The target was an ATPase from Bacteroidota: MKTKAIYLTLIVALMSITSVFGQNKTEKFKVYGNCGMCENRIEKAAKGVDGVTSANWDKETKQIIVEFDKSKTNLDAIHKAIVEVGHDTEKIKAGDNVYNALPGCCQYDRKAD

The starting antibody Fv, numbered sequentially along each chain, was: VH: QVQLVQSGAEVKKPGSSVKVSCKASGGSLSRLGVSWVRQAPGQGLEWMGWILLIFDETNYAQKFQGRVIITADESSNTAYMELNSLKSEDTAVYYCAKMGNGDGDDDSPLGGDPLGIWGQGTMVTVSS VL: DIVLTQTPLSLPVSLGDQASISCRSSQSVFYSNGHIYLHWYLQKPGQSPKLLIYKASNRASGVPDRFSGSGSGTDFTLKISRVEAEDLGVYFCSQEDGDGLITFGAGTKLELK

The two are predicted to dock like this:
């Protein structure tokens, strides 16, 4: 009885450990923005995705470097979170309504807009 | 036509806190940027901070960092400014203002940072 | 922080005069997306401030065409072509920098001689 319960507990714990040991990935992609306020908004949005451990956007290069747990999230989810706060990425454009809600100092020239 | 109506005058003791409300009518706060600006008697305007509801974002002037909390309640269409650890130097009229170009269109983007529509002001007096 | 210096601090006028108010910034005013983030307000006695001019030269809705704004870089001017009694009060310039921080000038009191 206790031996079987201990064995089952160890099996569940091992399965839980393998889930927690998901792979961290580092990826880099372009996010459009101008300034330090944009940097804060973009990084906050990326870090708000469960599984993201770091996000650093450079306003000069327009590149964000993200580190995330591949078992919890993926790059597409991070792109989506960023566009939901109004900033275009190289892959996805933010909806016009949310982009246009950005402060004026955070708005940039959107091609074809 | 958006209007901002603020809560009434308050008299406070040093060391206490005040929370001023700013209710929007004729439009929704959901796309509003709201700034708070104060004016001590006989003095100029001093920006305290803003809130952007759509992004759940606040920004504070360094002078007020750690003492001011700006919030909003979308369900009551009301923004709030709380100032803690009050001093006699905090005696002022406190204004809320909608960010935007002031053309009266609630659907206008926030696209500039002029303070287009102002509340009537709330006098806060801090005295022992 | 950016400092806005207004001159003069007091401007006595007669009705019908032309008035000119200067706002000088300690640094070049933030410029992005074709816009200069410098604004002008009028506060009449006992009233809240009202927006007059936004983004250096644009009149707010309902502002008479006797008001005009101009300038770029660090030097900005508000002009009133013919002062009327309703124009009396304190004029403030303001700017927003690229980090979303707002500052005001100290004000210029337009008053009768």
């Amino acid at each position: 009885m206790k031996t079987k319960a201990i064995y089952l507990t160890l099996i569940v714990a091992l399965m839980s450990i393998t889930s927690v040991f998901g792979q961290n990935k580092t990826e880099k992609f372009k996010v459009y923005g101008n300034c330090g306020m944009c940097e804060n908004r973009i990084e906050k949005a990326a870090k708000g995705v469960d599984g993201v451990t770091s996000a650093n956007w450079d306003k000069e290069t327009k590149q964000i470097i993200v580190e995330f747990d591949k078992s919890k999230t993926n790059l597409d989810a991070i792109h989506k979170a960023i566009v939901e706060v109004g900033h275009d990425t190289e892959k996805i454009k933010a909806g016009d309504n949310v982009y246009n809600a950005l402060p004026g100092c955070c708005q940039y020239d959107r091609k074809a807009d | 036509q958006v209007q901002l109506v603020q809560s009434g005058a308050e008299v406070k003791k040093p060391g206490s806190s005040v929370k001023v409300s700013c209710k929007a009518s004729g439009g929704s706060l959901s796309r509003l940027g709201v700034s708070w600006v104060r004016q001590a008697p006989g003095q100029g305007l001093e920006w305290m901070g803003w809130i952007l509801l759509i992004f759940d974002e606040t920004n504070y002037a360094q002078k007020f960092q750690g003492r001011v909390i700006i919030t909003a309640d979308e369900s009551s269409n009301t923004a709030y400014m709380e100032l803690n650890s009050l001093k006699s130097e905090d005696t002022a009229v406190y204004y809320c203002a909608k960010m935007g170009n002031g053309d009266g269109d609630d659907d206008s983007p926030l696209g500039g940072d002029p303070l287009g529509i102002w509340g009537q002001g709330t006098m806060v007096t801090v005295s022992s | 922080d950016i400092v806005l210096t207004q001159t003069p601090l007091s401007l006595p006028v007669s009705l019908g005069d032309q008035a000119s108010i200067s706002c000088r910034s300690s640094q070049s005013v933030f410029y992005s997306n074709g816009h200069i983030y410098l604004h002008w307000y009028l506060q009449k006695p006992g009233q809240s401030p009202k927006l007059l001019i936004y983004k250096a030269s644009n009149r707010a809705s309902g502002v008479p065409d006797r008001f005009s704004g101009s300038g770029s870089g660090t030097d900005f001017t508000l002009k009133i072509s013919r002062v009327e009694a309703e124009d009396l009060g304190v004029y403030f310039c303001s700017q927003e920098d690229g980090d979303g921080l707002i500052t005001f000038g100290a004000g210029t009191k337009l008053e009768l001689k």

All structures and outcomes here were computed rather than measured, so they remain unverified predictions.

Trial 1 paired light Y37Q with light G100R, and predicted binding was reduced. The light Y37 ring had rested against target G104, whereas glutamine only grazed target G104 and C105. Glycine leaves backbone exposed for a flat ring to cover, so losing that cover probably mattered. Light position 100 stayed at the fringe of target M37.

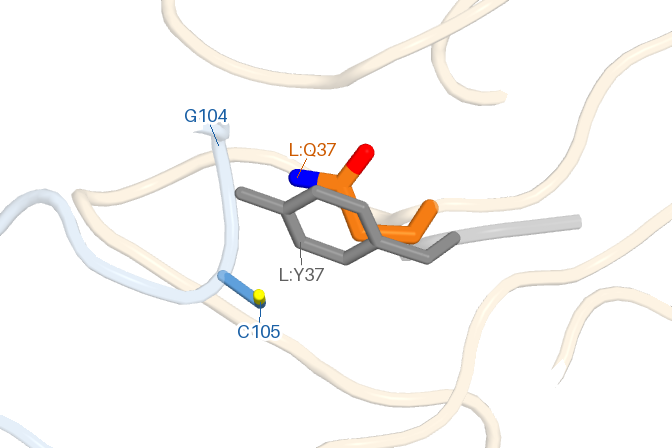
Light Y37Q near target G104 and C105, with the old side chain gray, the new one orange and target residues blue. In every panel, a dashed line is a polar contact in that particular model; the text counts only contacts that most of the models share.

Trial 2, heavy E57Y with light Y37R, was strongly disfavored by the calculation. Heavy E57 had formed a salt bridge with target R41, and light Y37 had covered target G104. The variant could not be placed reliably, but removing an acid that paired with arginine was one plausible cost, and trading a ring for a flexible cation was another.

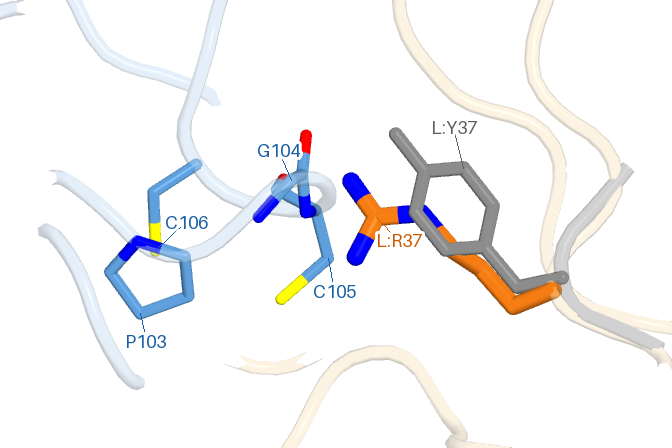
Light Y37R, laid onto the earlier design's pose, near target P103, G104, C105 and C106.

Trial 3 introduced heavy L110G and G112S, and the variant was predicted to bind more tightly, becoming the current lead. Heavy position 110 gave up its contact with target A101, while the new serine hydrogen-bonded to the backbone of target L102, where glycine had made no steady contact. A small hydroxyl suits exposed backbone, and the new glycine may have helped the loop bend toward it, though neither edit was tested alone.

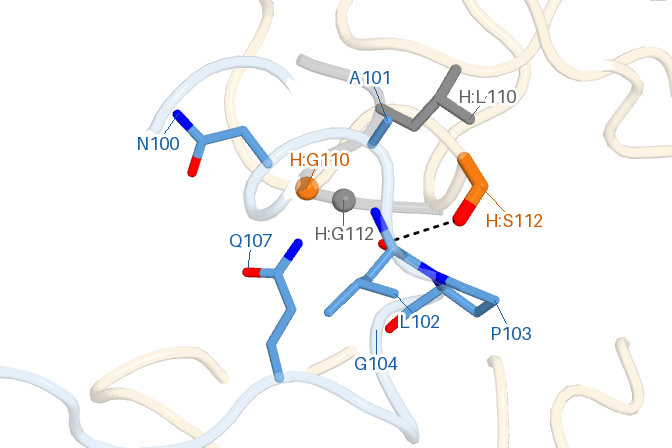
Heavy L110G and G112S near target A101, L102 and P103, with the old binder laid onto the new pose.

Trial 4 combined heavy G104D, heavy P109A and light S32Y, which reduced predicted binding. The tyrosine hydrogen-bonded to target N34 and lay against target N34 and Y108, well beyond the serine's faint contacts. Light Y37 gained target C105, but light N33 lost target Y108. Heavy A109 only skimmed the target and heavy D104 made no steady contact, so the interface did not clearly explain the decline.

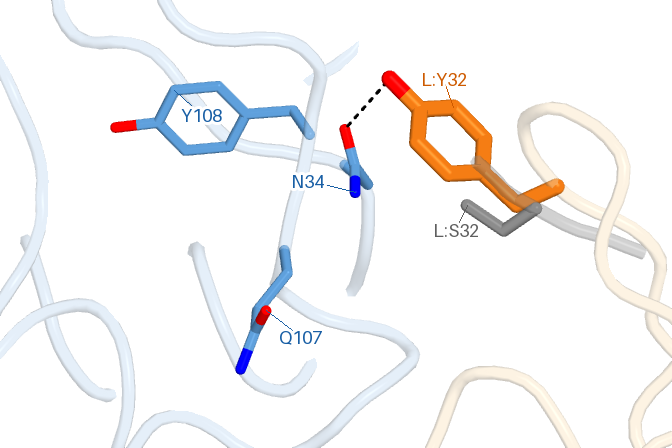
Light S32Y near target N34, Q107 and Y108, with the old binder laid onto the new pose.

Trial 5 brought in heavy L52I, M99S and S108D. Predicted binding improved, and all three entered the current lead. Isoleucine kept the hydrophobic contact with target P103, heavy position 99 still lacked a steady contact, and heavy position 108 still only brushed target N100. Elsewhere, heavy G111 gained a main-chain hydrogen bond with target L102, heavy S112 met target P103, and light N33 reached target D109, while heavy I54 lost target A101. The benefit may have come from the loops settling differently.

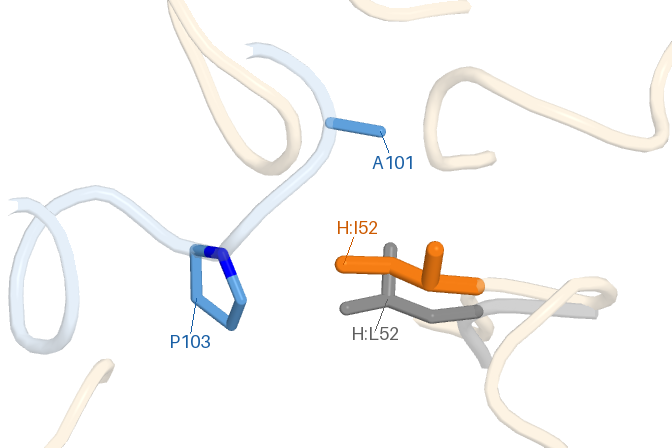
Heavy L52I beside target A101 and P103.

In trial 6, heavy R31Y, F55T and G111L gave a variant predicted to bind much more weakly. No dependable complex emerged, leaving only the old contacts as clues. Heavy R31 had bonded to the backbone of target N97, and heavy G111 to that of target N100 and L102. Heavy F55 had nestled among target R41, V85, V98, A101 and L102, a largely hydrophobic patch that threonine was probably too small and polar to fill.

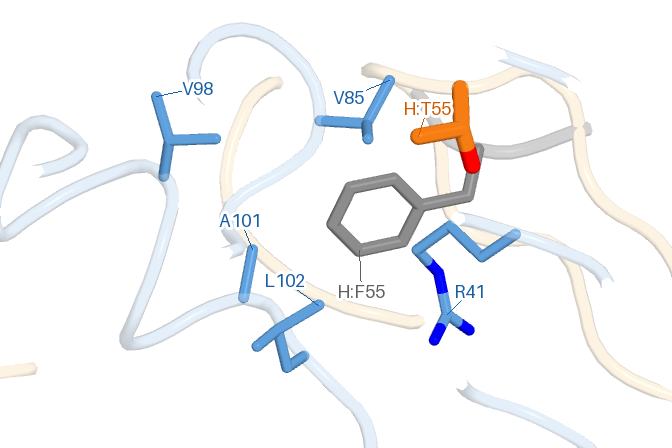
Heavy F55T among target R41, V85, V98, A101 and L102.

Trial 7 tried heavy S112R with light E96L, and predicted binding fell sharply. The serine had touched target P103 and bonded to the backbone of target G104. Arginine engaged target N100 instead, and neighboring heavy G111 lost its bond with target L102, suggesting that the long side chain disturbed a close fit. New contacts, including light L96 against target C105, did not compensate.

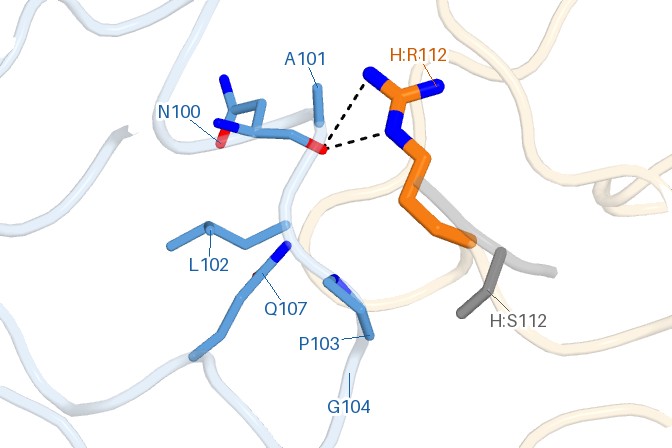
Heavy S112R beside target N100 through G104 and Q107.

Trial 8 made heavy P114I, light S32G and light G100S. Predicted binding was essentially unchanged, so the current lead stayed. Light position 32 switched its hydrogen bond from the backbone of target Q107 to that of target D109, and the other edited residues made no steady contact. Heavy G111 and S112 lost their hold on target L102 through G104, but gains such as heavy G110 bonding to target N100 and heavy D56 to target K44 apparently balanced this.

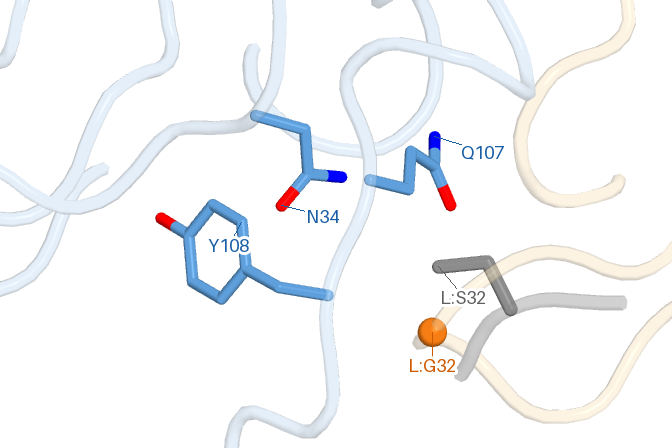
Light S32G near target N34, Q107 and Y108.

Trial 9 comprised heavy I52E, light F30T and light D97I, and the calculation strongly disfavored it. Heavy I52 had leaned on target P103 and light F30 on target C105, which light D97 only grazed. The new arrangement was too uncertain to read, but a charge beside the nonpolar proline ring and the loss of an aromatic contact were both plausible penalties.

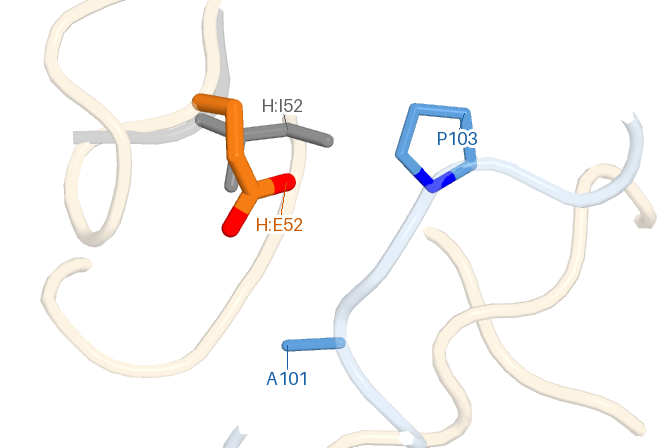
Heavy I52E beside target A101 and P103.

Trial 10 joined heavy P109A with light S32Y and A56V, improving predicted binding and replacing the current lead. Light position 32 exchanged a bond to the backbone of target Q107 for contact with target N34, whose flat amide can suit an aromatic ring. Light N33 shifted from target D109 to Q107, and heavy S112 lost its bond to target G104. Neither heavy A109 nor light V56 made a firm contact. Two of these edits had appeared in trial 4, so heavy G104D may have been the liability there, although light A56V and the changed background could also explain the difference.

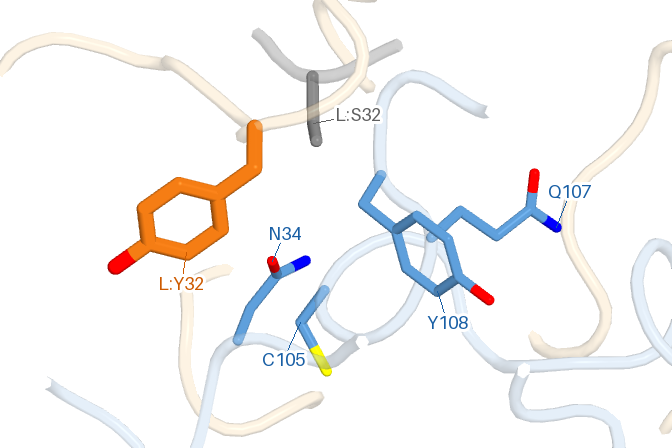
Light S32Y near target N34, C105, Q107 and Y108.

With heavy D107G, heavy G111Q and light Y32H, trial 11 greatly reduced predicted binding. Histidine hydrogen-bonded to target N34 and the backbone of target Q107. However, heavy position 107 lost target N100, heavy position 111 lost its main-chain bond with target L102, and heavy L32 lost target A101. Glycine may have allowed a close approach or backbone shape that glutamine could not match.

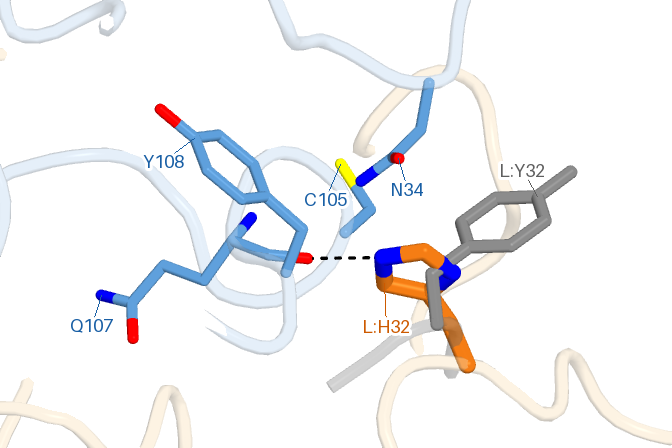
Light Y32H near target N34, C105, Q107 and Y108.

Trial 12 carried heavy R31H, heavy I52T and light Y31E, and was predicted to bind far more weakly. Heavy R31 had held target N97 and heavy I52 had covered target P103, while light Y31 had no steady partner. Without a trustworthy placement the cause stayed open, though a polar residue facing the proline echoed trial 9.

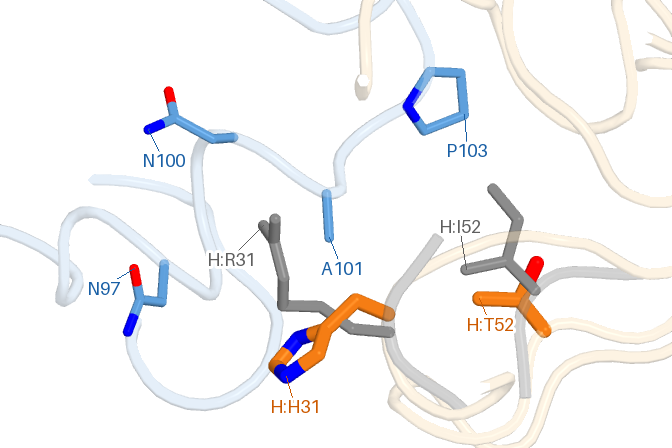
Heavy R31H and I52T near target N97, N100, A101 and P103.

Trial 13 tested heavy S112M with light Y31H and Y32F, and was disfavored by the calculation. Methionine retained target P103, phenylalanine retained target N34, and histidine lightly brushed target G104 and C105. Light N33 even gained a hydrogen bond to target Q107, so the contacts did not account for the result.

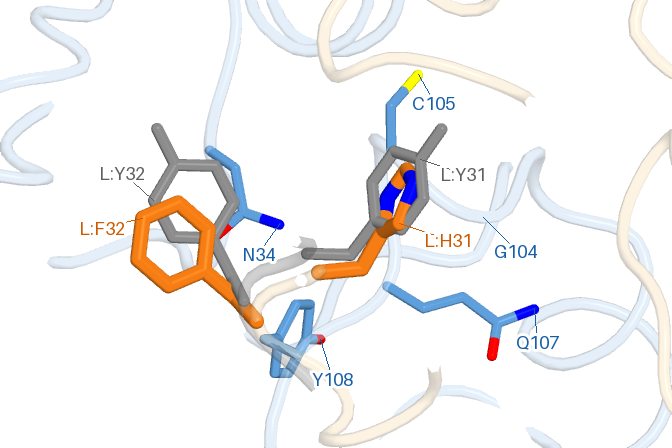
Light Y32F and Y31H near target N34, G104, C105, Q107 and Y108.

Trial 14 used heavy I52Y, heavy G111S and light Y32G, and predicted binding dropped steeply. The new tyrosine still met target P103, but removing the ring at light position 32 gave up target N34. At heavy position 111, the bond with target L102 disappeared even with a residue as small as serine, again suggesting a need for glycine.

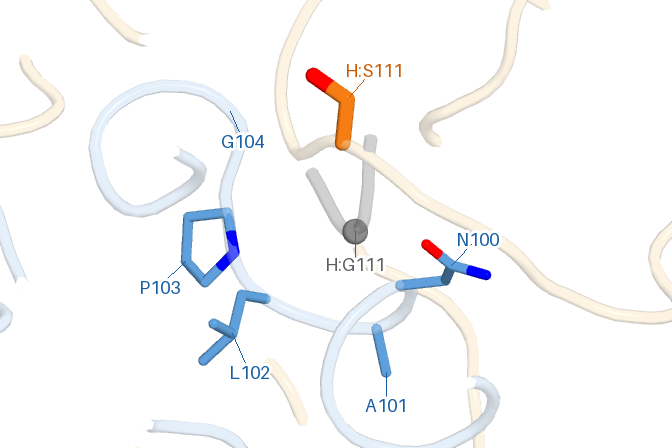
Heavy G111S beside target N100 through G104.

Trial 15 paired heavy F55Y with light Y31H, yielding much weaker predicted binding. Tyrosine kept most of the phenylalanine's contacts and added hydrogen bonds to the backbones of target V85 and V98, but heavy D56 lost its salt bridge with target K44. Fitting a hydroxyl into this hydrophobic patch may have cost more than the bonds repaid. Light H31 made no steady contact, yet it also appeared in trial 13 and could have contributed indirectly.

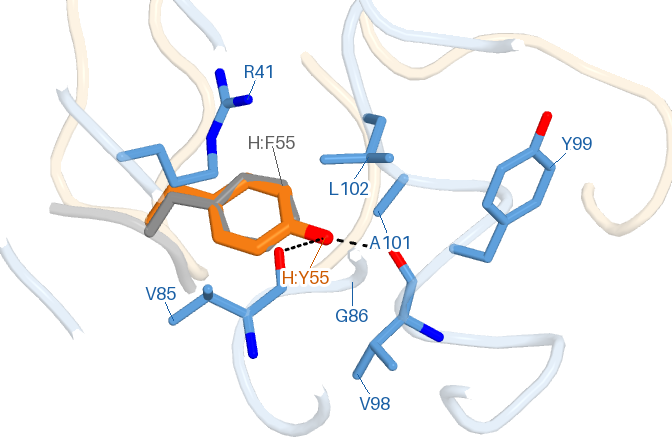
Heavy F55Y among target R41, V85, V98, A101 and L102.

Trial 17's predecessor aside, trial 16 applied heavy W50F, heavy A109I and light D99T, a combination the calculation heavily disfavored. Tryptophan had spanned target M37 and P103, whereas the smaller phenylalanine scarcely reached the proline. The other edited positions stayed marginal, while heavy R31 lost its bond to target N97 and heavy L32 lost target A101. Reduced hydrophobic coverage was a likely contributor.

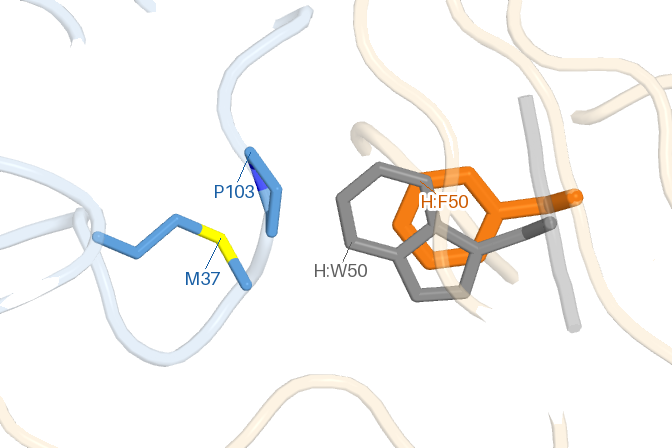
Heavy W50F beside target M37 and P103.

Trial 17, heavy R31H with light N33S, was predicted to bind more weakly. Histidine preserved the arginine's interactions with target N97. Serine bonded to target D109 but gave up the asparagine's contacts with target Q107 and Y108, and light Y32 moved from target N34 to Q107. That pointed toward the light-chain edit, without clearing the heavy one.

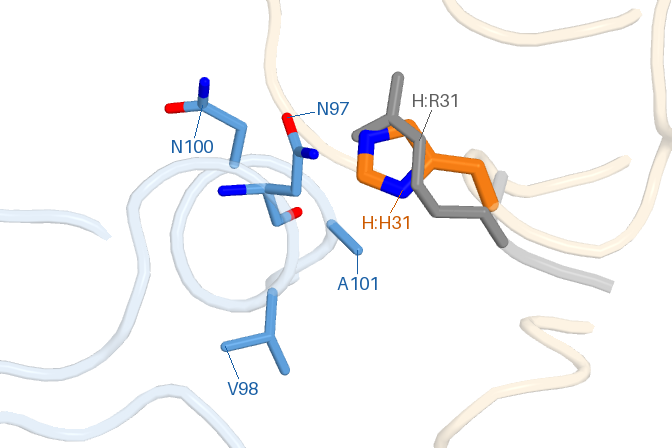
Heavy R31H near target N97, V98, N100 and A101.

The best design overall came from trial 10 and was predicted to bind far more tightly than the start. It carried heavy L52I, M99S, S108D, P109A, L110G and G112S, plus light S32Y and A56V: VH: QVQLVQSGAEVKKPGSSVKVSCKASGGSLSRLGVSWVRQAPGQGLEWMGWIILIFDETNYAQKFQGRVIITADESSNTAYMELNSLKSEDTAVYYCAKSGNGDGDDDDAGGSDPLGIWGQGTMVTVSS VL: DIVLTQTPLSLPVSLGDQASISCRSSQSVFYYNGHIYLHWYLQKPGQSPKLLIYKVSNRASGVPDRFSGSGSGTDFTLKISRVEAEDLGVYFCSQEDGDGLITFGAGTKLELK

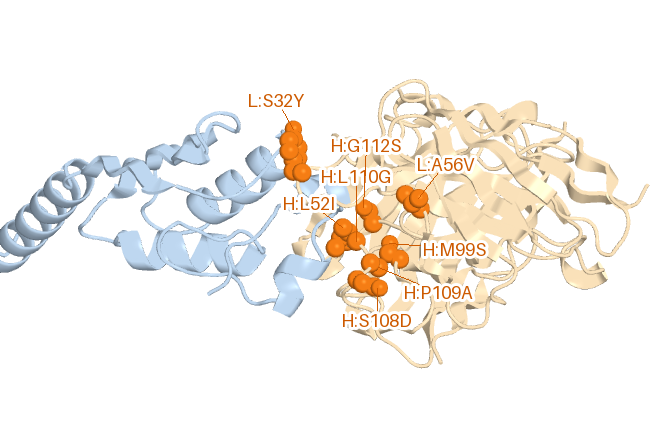
The whole final complex, with the target pale blue, the binder pale orange and side chains that differ from the start as orange spheres.

For this target, the predictions favored a hydrophobic center: tryptophan at heavy 50 across target M37 and P103, an aliphatic residue at heavy 52 against that proline, and phenylalanine at heavy 55 in the patch around target V85, V98 and L102. Beside it, acids at heavy 56 and 57 paired with target K44 and R41. Glycine at heavy 111 and serine at heavy 112 suited a close approach to target L102 and P103, while heavy R31 held target N97. On the light chain, the favored design set Y32 against target N34, N33 against target Q107 and Y108, and Y37 over target G104.

Variants were disfavored when they put polar residues at heavy 52 or 55, shrank heavy W50, enlarged heavy G111 or S112, or replaced light Y37. Those edits always came with others, so each preference remained an inference, but added hydrogen bonds repeatedly failed to improve predicted binding when the existing fit was disturbed.